# Tuning a minibinder against a bacterial exonuclease domain

The target is an exonuclease domain-containing protein from Pseudomonadota: MPNNNYSEVIVVDLEATCWNTAEEKAANTSEIIEIGVCVLNVLTGEIRKPAGLIIKPRQSKISPFCQELTSITQAMVDEGMSFEDGLGILRSDYGVGNRMMAGYGNYDKVMLARQCINYGVKPMFGPTYLNISAMATLKLKANKRVGLKSALNRLGLKFEGTPHRGVDDAVQAARMLWEIIK

The starting design is a 73-residue minibinder: NSDDDDEELMALFVKEQKENAAKLYAKANGLDPEEVLKAFQKMTPEEFIEFLSSQKGNPALQYIAEQFKWVLQ

Here is the predicted structure of the unmutated complex.
Amino acid sequence: MPNNNYSEVIVVDLEATCWNTAEEKAANTSEIIEIGVCVLNVLTGEIRKPAGLIIKPRQSKISPFCQELTSITQAMVDEGMSFEDGLGILRSDYGVGNRMMAGYGNYDKVMLARQCINYGVKPMFGPTYLNISAMATLKLKANKRVGLKSALNRLGLKFEGTPHRGVDDAVQAARMLWEIIK
Amino acid sequence: NSDDDDEELMALFVKEQKENAAKLYAKANGLDPEEVLKAFQKMTPEEFIEFLSSQKGNPALQYIAEQFKWVLQ
Repeated sequence: MPNNNYSEVIVVDLEATCWNTAEEKAANTSEIIEIGVCVLNVLTGEIRKPAGLIIKPRQSKISPFCQELTSITQAMVDEGMSFEDGLGILRSDYGVGNRMMAGYGNYDKVMLARQCINYGVKPMFGPTYLNISAMATLKLKANKRVGLKSALNRLGLKFEGTPHRGVDDAVQAARMLWEIIK
Repeated sequence: NSDDDDEELMALFVKEQKENAAKLYAKANGLDPEEVLKAFQKMTPEEFIEFLSSQKGNPALQYIAEQFKWVLQ
């Protein structure tokens, strides 16, 4: 079934612990707390298996700013899975490593690599990462990067779901990718 | 995430990985990590990746090189 993996792209969107002051940012290391994920069929446009994998950070806590932005609470992450287990699900259930992975912007790419190194976890990613934001810029003939909600609006689509929840953002990024390639 | 957030995270990643690599390389070679870091900071991304990849006896440095390359592709 390897040929079927070429028809599907894994779309991710990450949420991470974050702070809104320079002092807090300097005192803390951001850690992934949600892996939003879904699968886009590039032949049909079908979006499958949306999930928000809640990840327990090893060191950082959910700040009031982070909770307000993401709606992810300390209680949620206390019951979350390990980062390693989240990556395991991406590999076993979503085919990461055998399918291309995409996200809206480079943040998710860099954050995945950073956390794998910091945690001493072997990478499970395939060689290719698709930056949907860059593709959207080309599709829209824009002179600078366009945010996901704005990009969808420019194509006559309304953002659906809750912004800044990884699962919803992943699905909307997959919708944008489909509009670019259809 | 905005363009500024992407650039900020990339800059942090580069800084952190050069620091990590400098500590590892300095330990393996009996060198001063601050002097190694200064040398790494002068390298282009391509020079840095090539240097770390060439360190065949140090899997941790090669792992950093692989991730750095993946990030920059």

The site centres on a target helix running through N106, K109, V110, A113, R114 and I117, together with the loop that follows it. The binder lays helices 1 and 4 against this surface, and its N-terminal end approaches the target's R145.

All structures and effects on binding described here come from prediction, with no laboratory test behind them. Each mutant is made from the best design so far, called the working design, and is compared with it.

## 1. Mutant E8W, N20S

The way I read the prediction, E8W with N20S is a loss for binding. Both positions lie on helix 1 at the fringe of the interface, where E8 grazes the target's K25 and N20 grazes its I117 and N118. Neither replacement finds a lasting contact, and the binder's N1 loses a backbone hydrogen bond to the target's R145. The tryptophan seems to add greasy surface with nothing to bury it against, though either change could be responsible. Both are dropped.

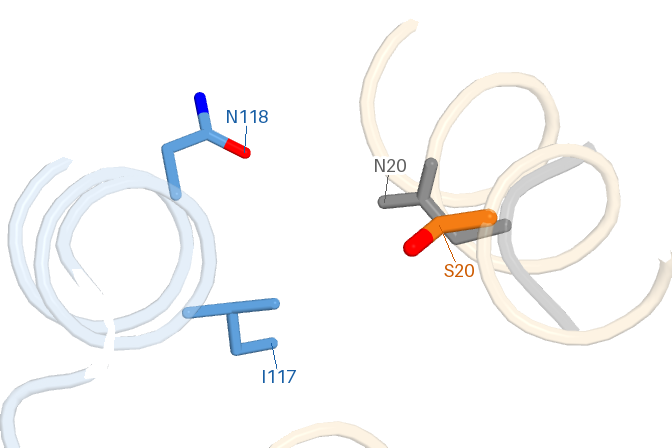
N20S near the target's I117 and N118, with the old side chain in gray, the new one in orange and target residues in blue. Here and below, any dashes link polar atoms that lie close in one sampled model; the description keeps to bonds found in a majority of the models.

## 2. Mutant L9Y

By the model's reckoning, the L9Y mutant binds about as well as the working design. On helix 1, leucine rests against the target's Y107, V110 and M111, while tyrosine keeps only Y107. Nearby, the binder's D6 gains a hydrogen bond to the target's N131, and its D3 loses a salt bridge to R145. These shifts may roughly cancel. L9 stays.

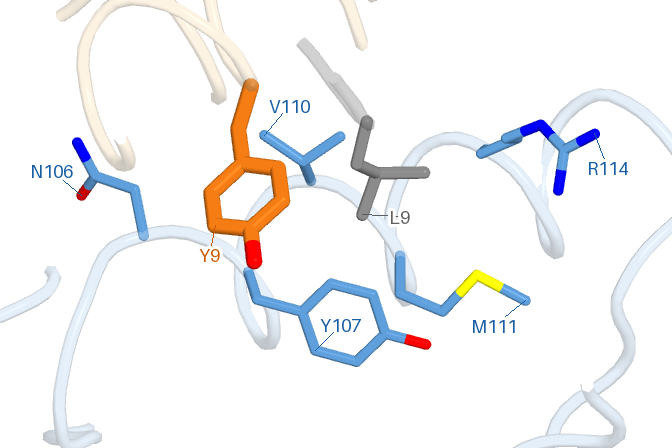
L9Y with the target's Y107, V110 and M111.

## 3. Mutant M10E, Q67M

The predicted effect of M10E with Q67M is favorable. On helix 1, M10 only brushes the target's V110, whereas glutamate hydrogen-bonds to N106 and forms a salt bridge with K109. On helix 4, Q67 touches the target's I117 and P123, and methionine extends that contact to A113, C116 and F125.

Both changes make chemical sense, with an acid meeting a lysine and a flexible nonpolar chain meeting a nonpolar patch. Since they arrive together, the credit cannot be divided. Both enter the working design.

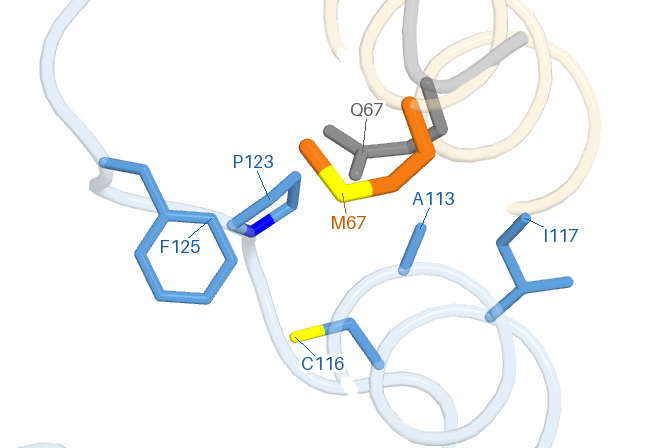
Q67M among the target's A113, C116, I117, P123 and F125.

## 4. Mutant W70V, Q73W

After W70V and Q73W, the modelled interface is much less stable. W70, on helix 4, fills a pocket lined by the target's M101, K109, L112, A113, F125, P127 and Y129, and hydrogen-bonds to the backbone of G126. Valine reaches only F125 and P127 and has no side-chain donor. At the binder's C-terminus, Q73 gives up a hydrogen bond to the backbone of the target's P127, which the new tryptophan hardly reaches.

The emptied pocket is the likeliest cause, although it is not tested alone. Neither change is kept.

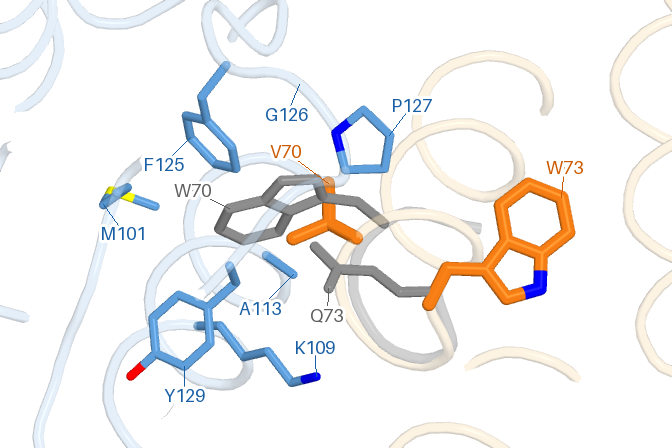
W70V and Q73W with target residues including M101, F125, G126, P127 and Y129.

## 5. Mutant Y63R, V71I

With Y63R and V71I, predicted affinity probably stays level with the working design. Both sit on helix 4. Y63 lies along the target's loop from G120 to P123, while arginine shifts toward C116 and I117 and hydrogen-bonds to the backbone of V121. Isoleucine at 71 keeps valine's contacts with the target's K109 and V110 and adds A113.

Arginine's long aliphatic stem may stand in for the ring, and isoleucine preserves valine's branched, nonpolar character. The working design is unchanged.

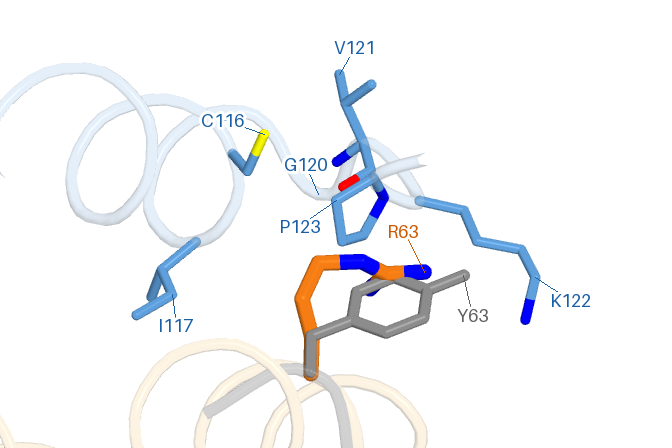
Y63R beside the target's C116, I117 and G120 to P123.

## 6. Mutant E10H

As I read the model, E10H costs binding strength. Histidine loses the glutamate's hydrogen bond to the target's N106 and its salt bridge with K109, and merely skims V110. The binder's D6 also lets go of the target's G105 and N131. This single change suggests that the acid at position 10 matters, since a shorter, mostly neutral ring cannot pair with lysine in the same way. E10 stays.

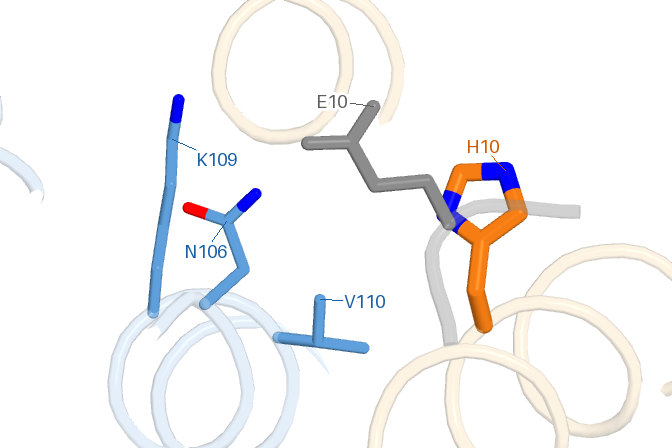
E10H near the target's N106, K109 and V110.

## 7. Mutant V71T

The model rates the V71T mutant a far weaker binder than the working design. Threonine has nearly valine's shape and keeps the backbone hydrogen bond to the target's K109, but the packing against K109 and V110 disappears. So does the salt bridge from the binder's E10 to K109.

A hydroxyl in place of a methyl probably suits this nonpolar spot poorly, and may unsettle the lysine that both binder helices engage. V71 is retained.

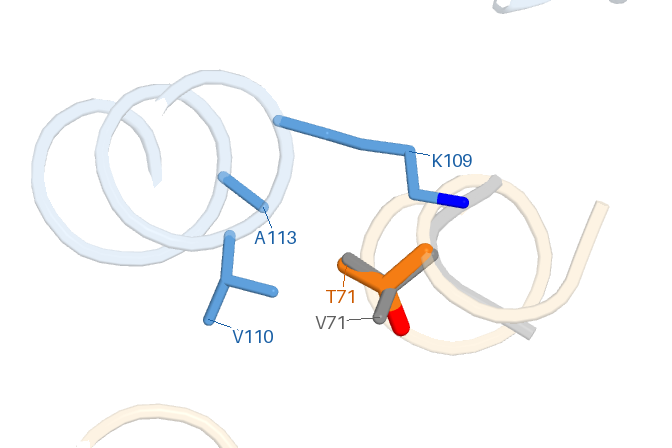
V71T next to the target's K109, V110 and A113.

## 8. Mutant S2R, F68V

The computed effect of S2R with F68V is an improvement in binding. S2, in the N-terminal loop, scarcely touches the target's R145, and arginine has no consistent partner in this prediction. Position 68, on helix 4, makes no lasting target contact as either phenylalanine or valine.

Elsewhere, the binder's F13 gains the target's R114 and its Y63 gains C116 and I117, while other packing is lost. The contacts do not clearly explain the result. Both changes are carried forward.

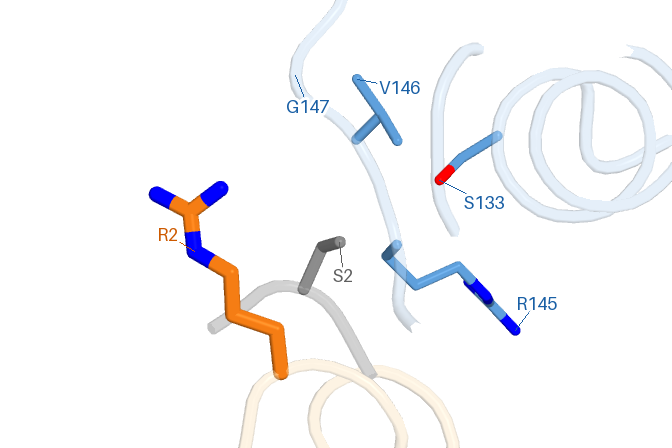
S2R with the target's S133, R145, V146 and G147.

## 9. Mutant Y63L

After Y63L, the predicted interface is plausibly more stable. Tyrosine touches the target's C116, I117 and V121 to P123, with a hydrogen bond to the backbone of V121. Leucine gives up that bond and settles against I117, G120, V121 and K122. Meanwhile the binder's E66 gains a salt bridge with the target's K122, and its M67 gains contact with C116.

A compact nonpolar side chain may fit this turn while leaving its neighbours room to engage. L63 joins the working design.

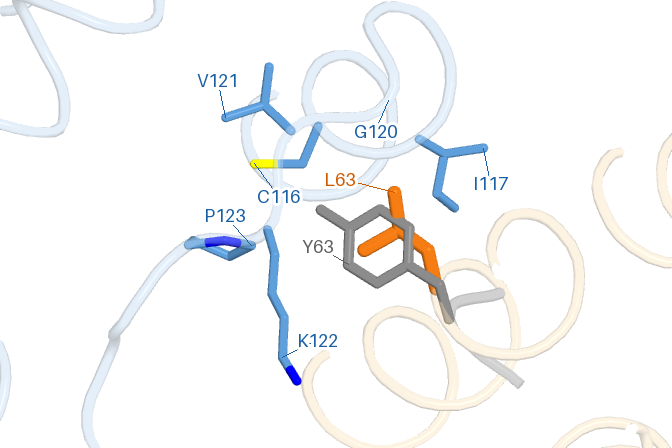
Y63L against the target's C116, I117 and G120 to P123.

## 10. Mutant R2H, M67Q

With R2H and M67Q, the expected affinity stays about where it is. In the working design as now modelled, R2 forms salt bridges with the target's D13, E15 and D108, hydrogen-bonds to the backbone of L14 and leans on Y107. Histidine keeps none of this. Glutamine at 67 covers the same target residues as methionine: A113, C116, I117 and P123.

The arginine's network looks impressive, but losing it has little apparent cost, perhaps because a flexible terminus holds it only loosely. Neither change is adopted.

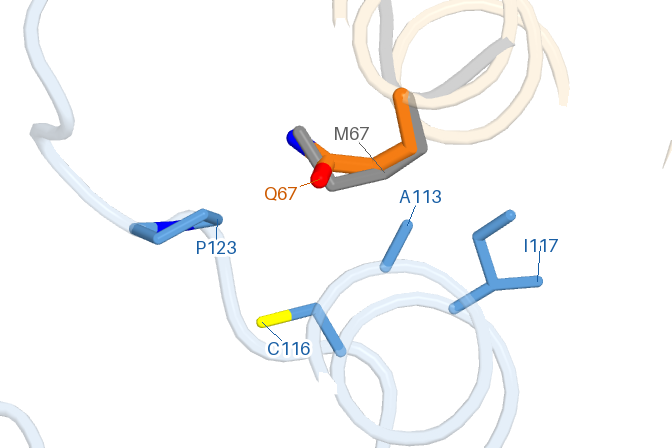
M67Q with the target's A113, C116, I117 and P123.

## 11. Mutant R2S, M67Q

To my eye, R2S with M67Q makes no real difference to predicted binding. Both changes restore starting residues. Serine loses the arginine's hold on the target's acidic cluster, and glutamine keeps A113, I117 and P123 while losing C116.

R2 and M67 therefore look dispensable in this background. That hints that their partners in mutants 8 and 3, F68V and M10E, contribute more, though neither is tested alone. The working design keeps R2 and M67.

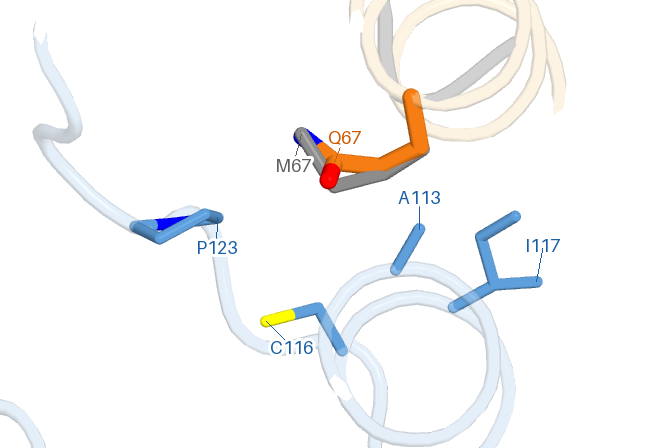
M67Q beside the target's A113, C116, I117 and P123.

## 12. Mutant R2Q, F13Y

By the model's estimate, the R2Q, F13Y mutant binds more weakly than the working design. Glutamine at 2 loses the arginine's contacts. F13, on helix 1, lies across the target's V110, A113, R114 and I117, and tyrosine no longer reaches I117.

Because other replacements of R2 are tolerated, suspicion falls on the tyrosine, whose hydroxyl may be awkward on this largely nonpolar face. Both changes are discarded.

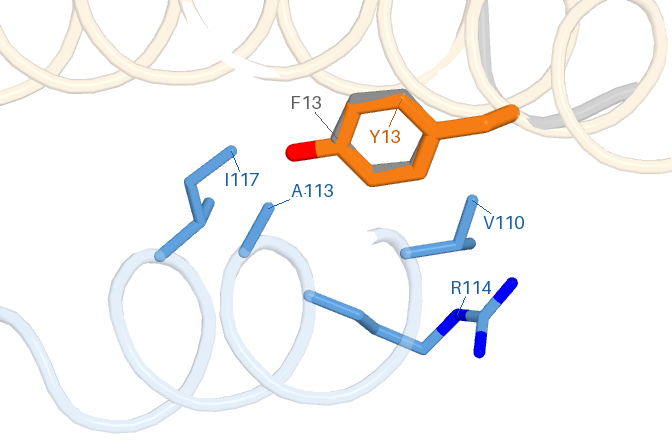
F13Y over the target's V110, A113, R114 and I117.

## 13. Mutant L9I

The modelled effect of L9I on binding is neutral. Leucine now touches only the target's Y107, and isoleucine adds V110. Together with L9Y, this suggests that position 9 accepts hydrophobic side chains of several shapes, provided they meet Y107. L9 remains.

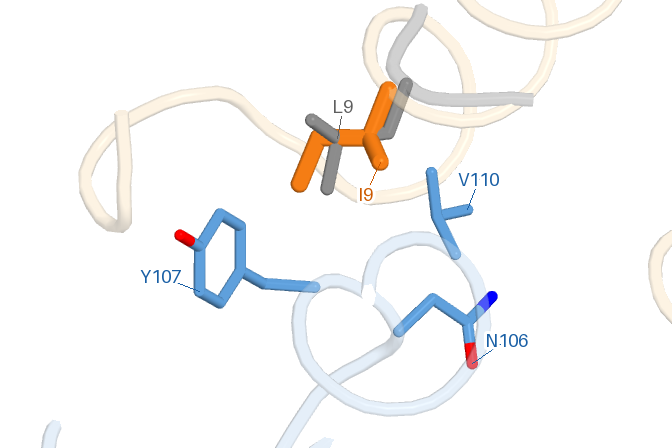
L9I near the target's N106, Y107 and V110.

## 14. Mutant E66K

After E66K, the computed interface is far less stable. E66, on helix 4, rests against the target's K122 and forms a salt bridge with it. With lysine there, the binder takes a different pose, in which K66 touches the target's I181 and hydrogen-bonds to its backbone.

Turning an attractive charge pair into a repulsive one plausibly disfavors the original arrangement, and the new contact is no sign of a better fit. E66 is kept.

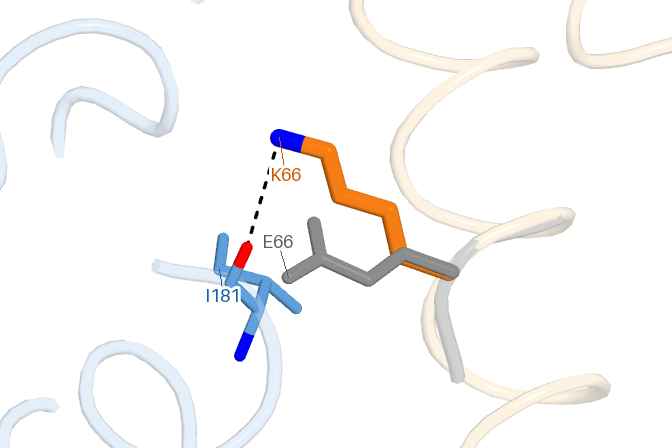
E66K near the target's I181, with the old binder laid onto the new pose.

## 15. Mutant F13V, V71W

With F13V and V71W, predicted affinity sinks far below that of the working design. Valine at 13 holds only the target's V110, abandoning A113, R114 and I117. Tryptophan at 71 keeps the target's K109 and V110 and extends to N106, while the binder's E10 loses its bonds to both N106 and K109.

One change seems to leave a gap and the other to crowd a useful polar contact, but their shares are unknown. Neither goes forward.

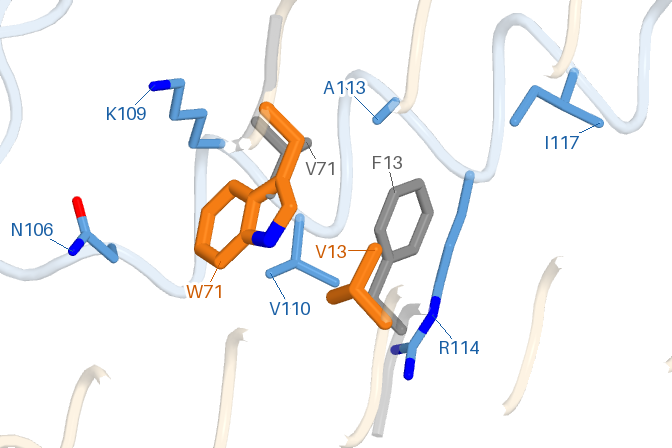
F13V and V71W along the target's N106, K109, V110, A113, R114 and I117.

## 16. Mutant E16R, L63S

My reading of the prediction is that E16R with L63S weakens binding. On helix 1, E16 forms a salt bridge with the target's R114, while arginine brings a like charge and finds no partner. Serine at 63 only grazes the target's C116, I117 and V121, and the binder's E66 loses its hold on K122.

Serine is probably too small to cover the surface that leucine does, though the charge reversal could also account for the decline. Both changes are dropped.

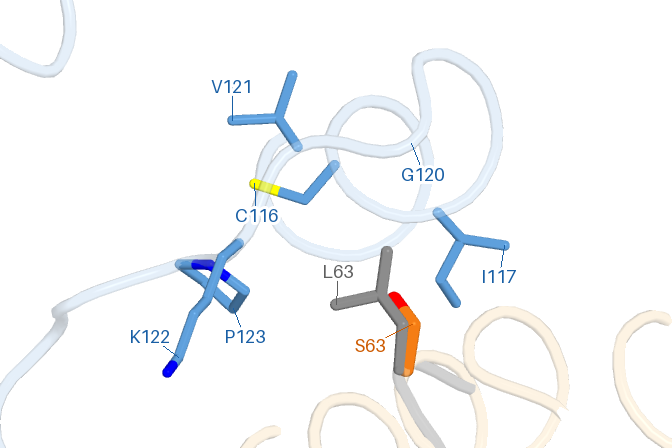
L63S beside the target's C116, I117 and G120 to P123.

## The resulting design

The best design overall is mutant 9, carrying S2R, M10E, Y63L, Q67M and F68V. It is predicted to bind far better than the start, with a confidently modelled interface.

Its sequence is: NRDDDDEELEALFVKEQKENAAKLYAKANGLDPEEVLKAFQKMTPEEFIEFLSSQKGNPALQLIAEMVKWVLQ

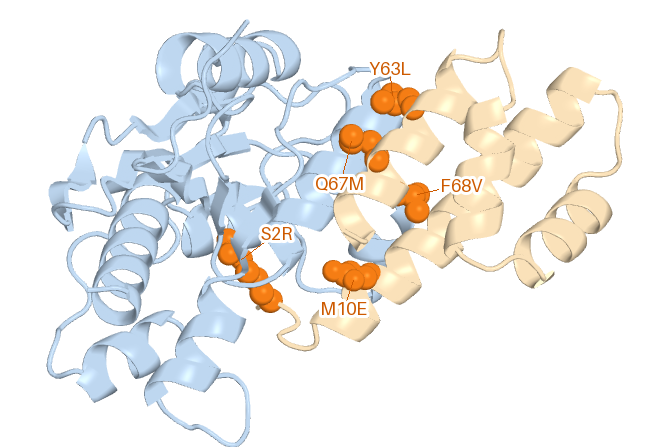
The whole final complex, with the target in pale blue, the binder in pale orange and the side chains that differ from the start as orange spheres.

## What this target wants from a binder

The predictions favor a nonpolar core built from both binder helices. They point to tryptophan at 70 for the pocket around the target's M101, F125 and Y129, and phenylalanine at 13 for the face from V110 to I117. Position 71 suits a small, branched hydrophobe against the target's K109 and V110, and position 63 suits leucine beside I117 and the following loop.

Around that core, they favor acids facing the target's basic residues: binder D6 with R145, E10 with K109, E16 with R114 and E66 with K122. Binder positions 2, 9 and 67 appear more forgiving, even where their contacts look extensive.

The predictions argue against a hydroxyl at 71, removing the acid at 10 and placing a positive charge at 66. Evidence from paired changes also warns against shrinking 13, 63 or 70, adding a hydroxyl at 13, putting a bulky ring at 71 or reversing the charge at 16.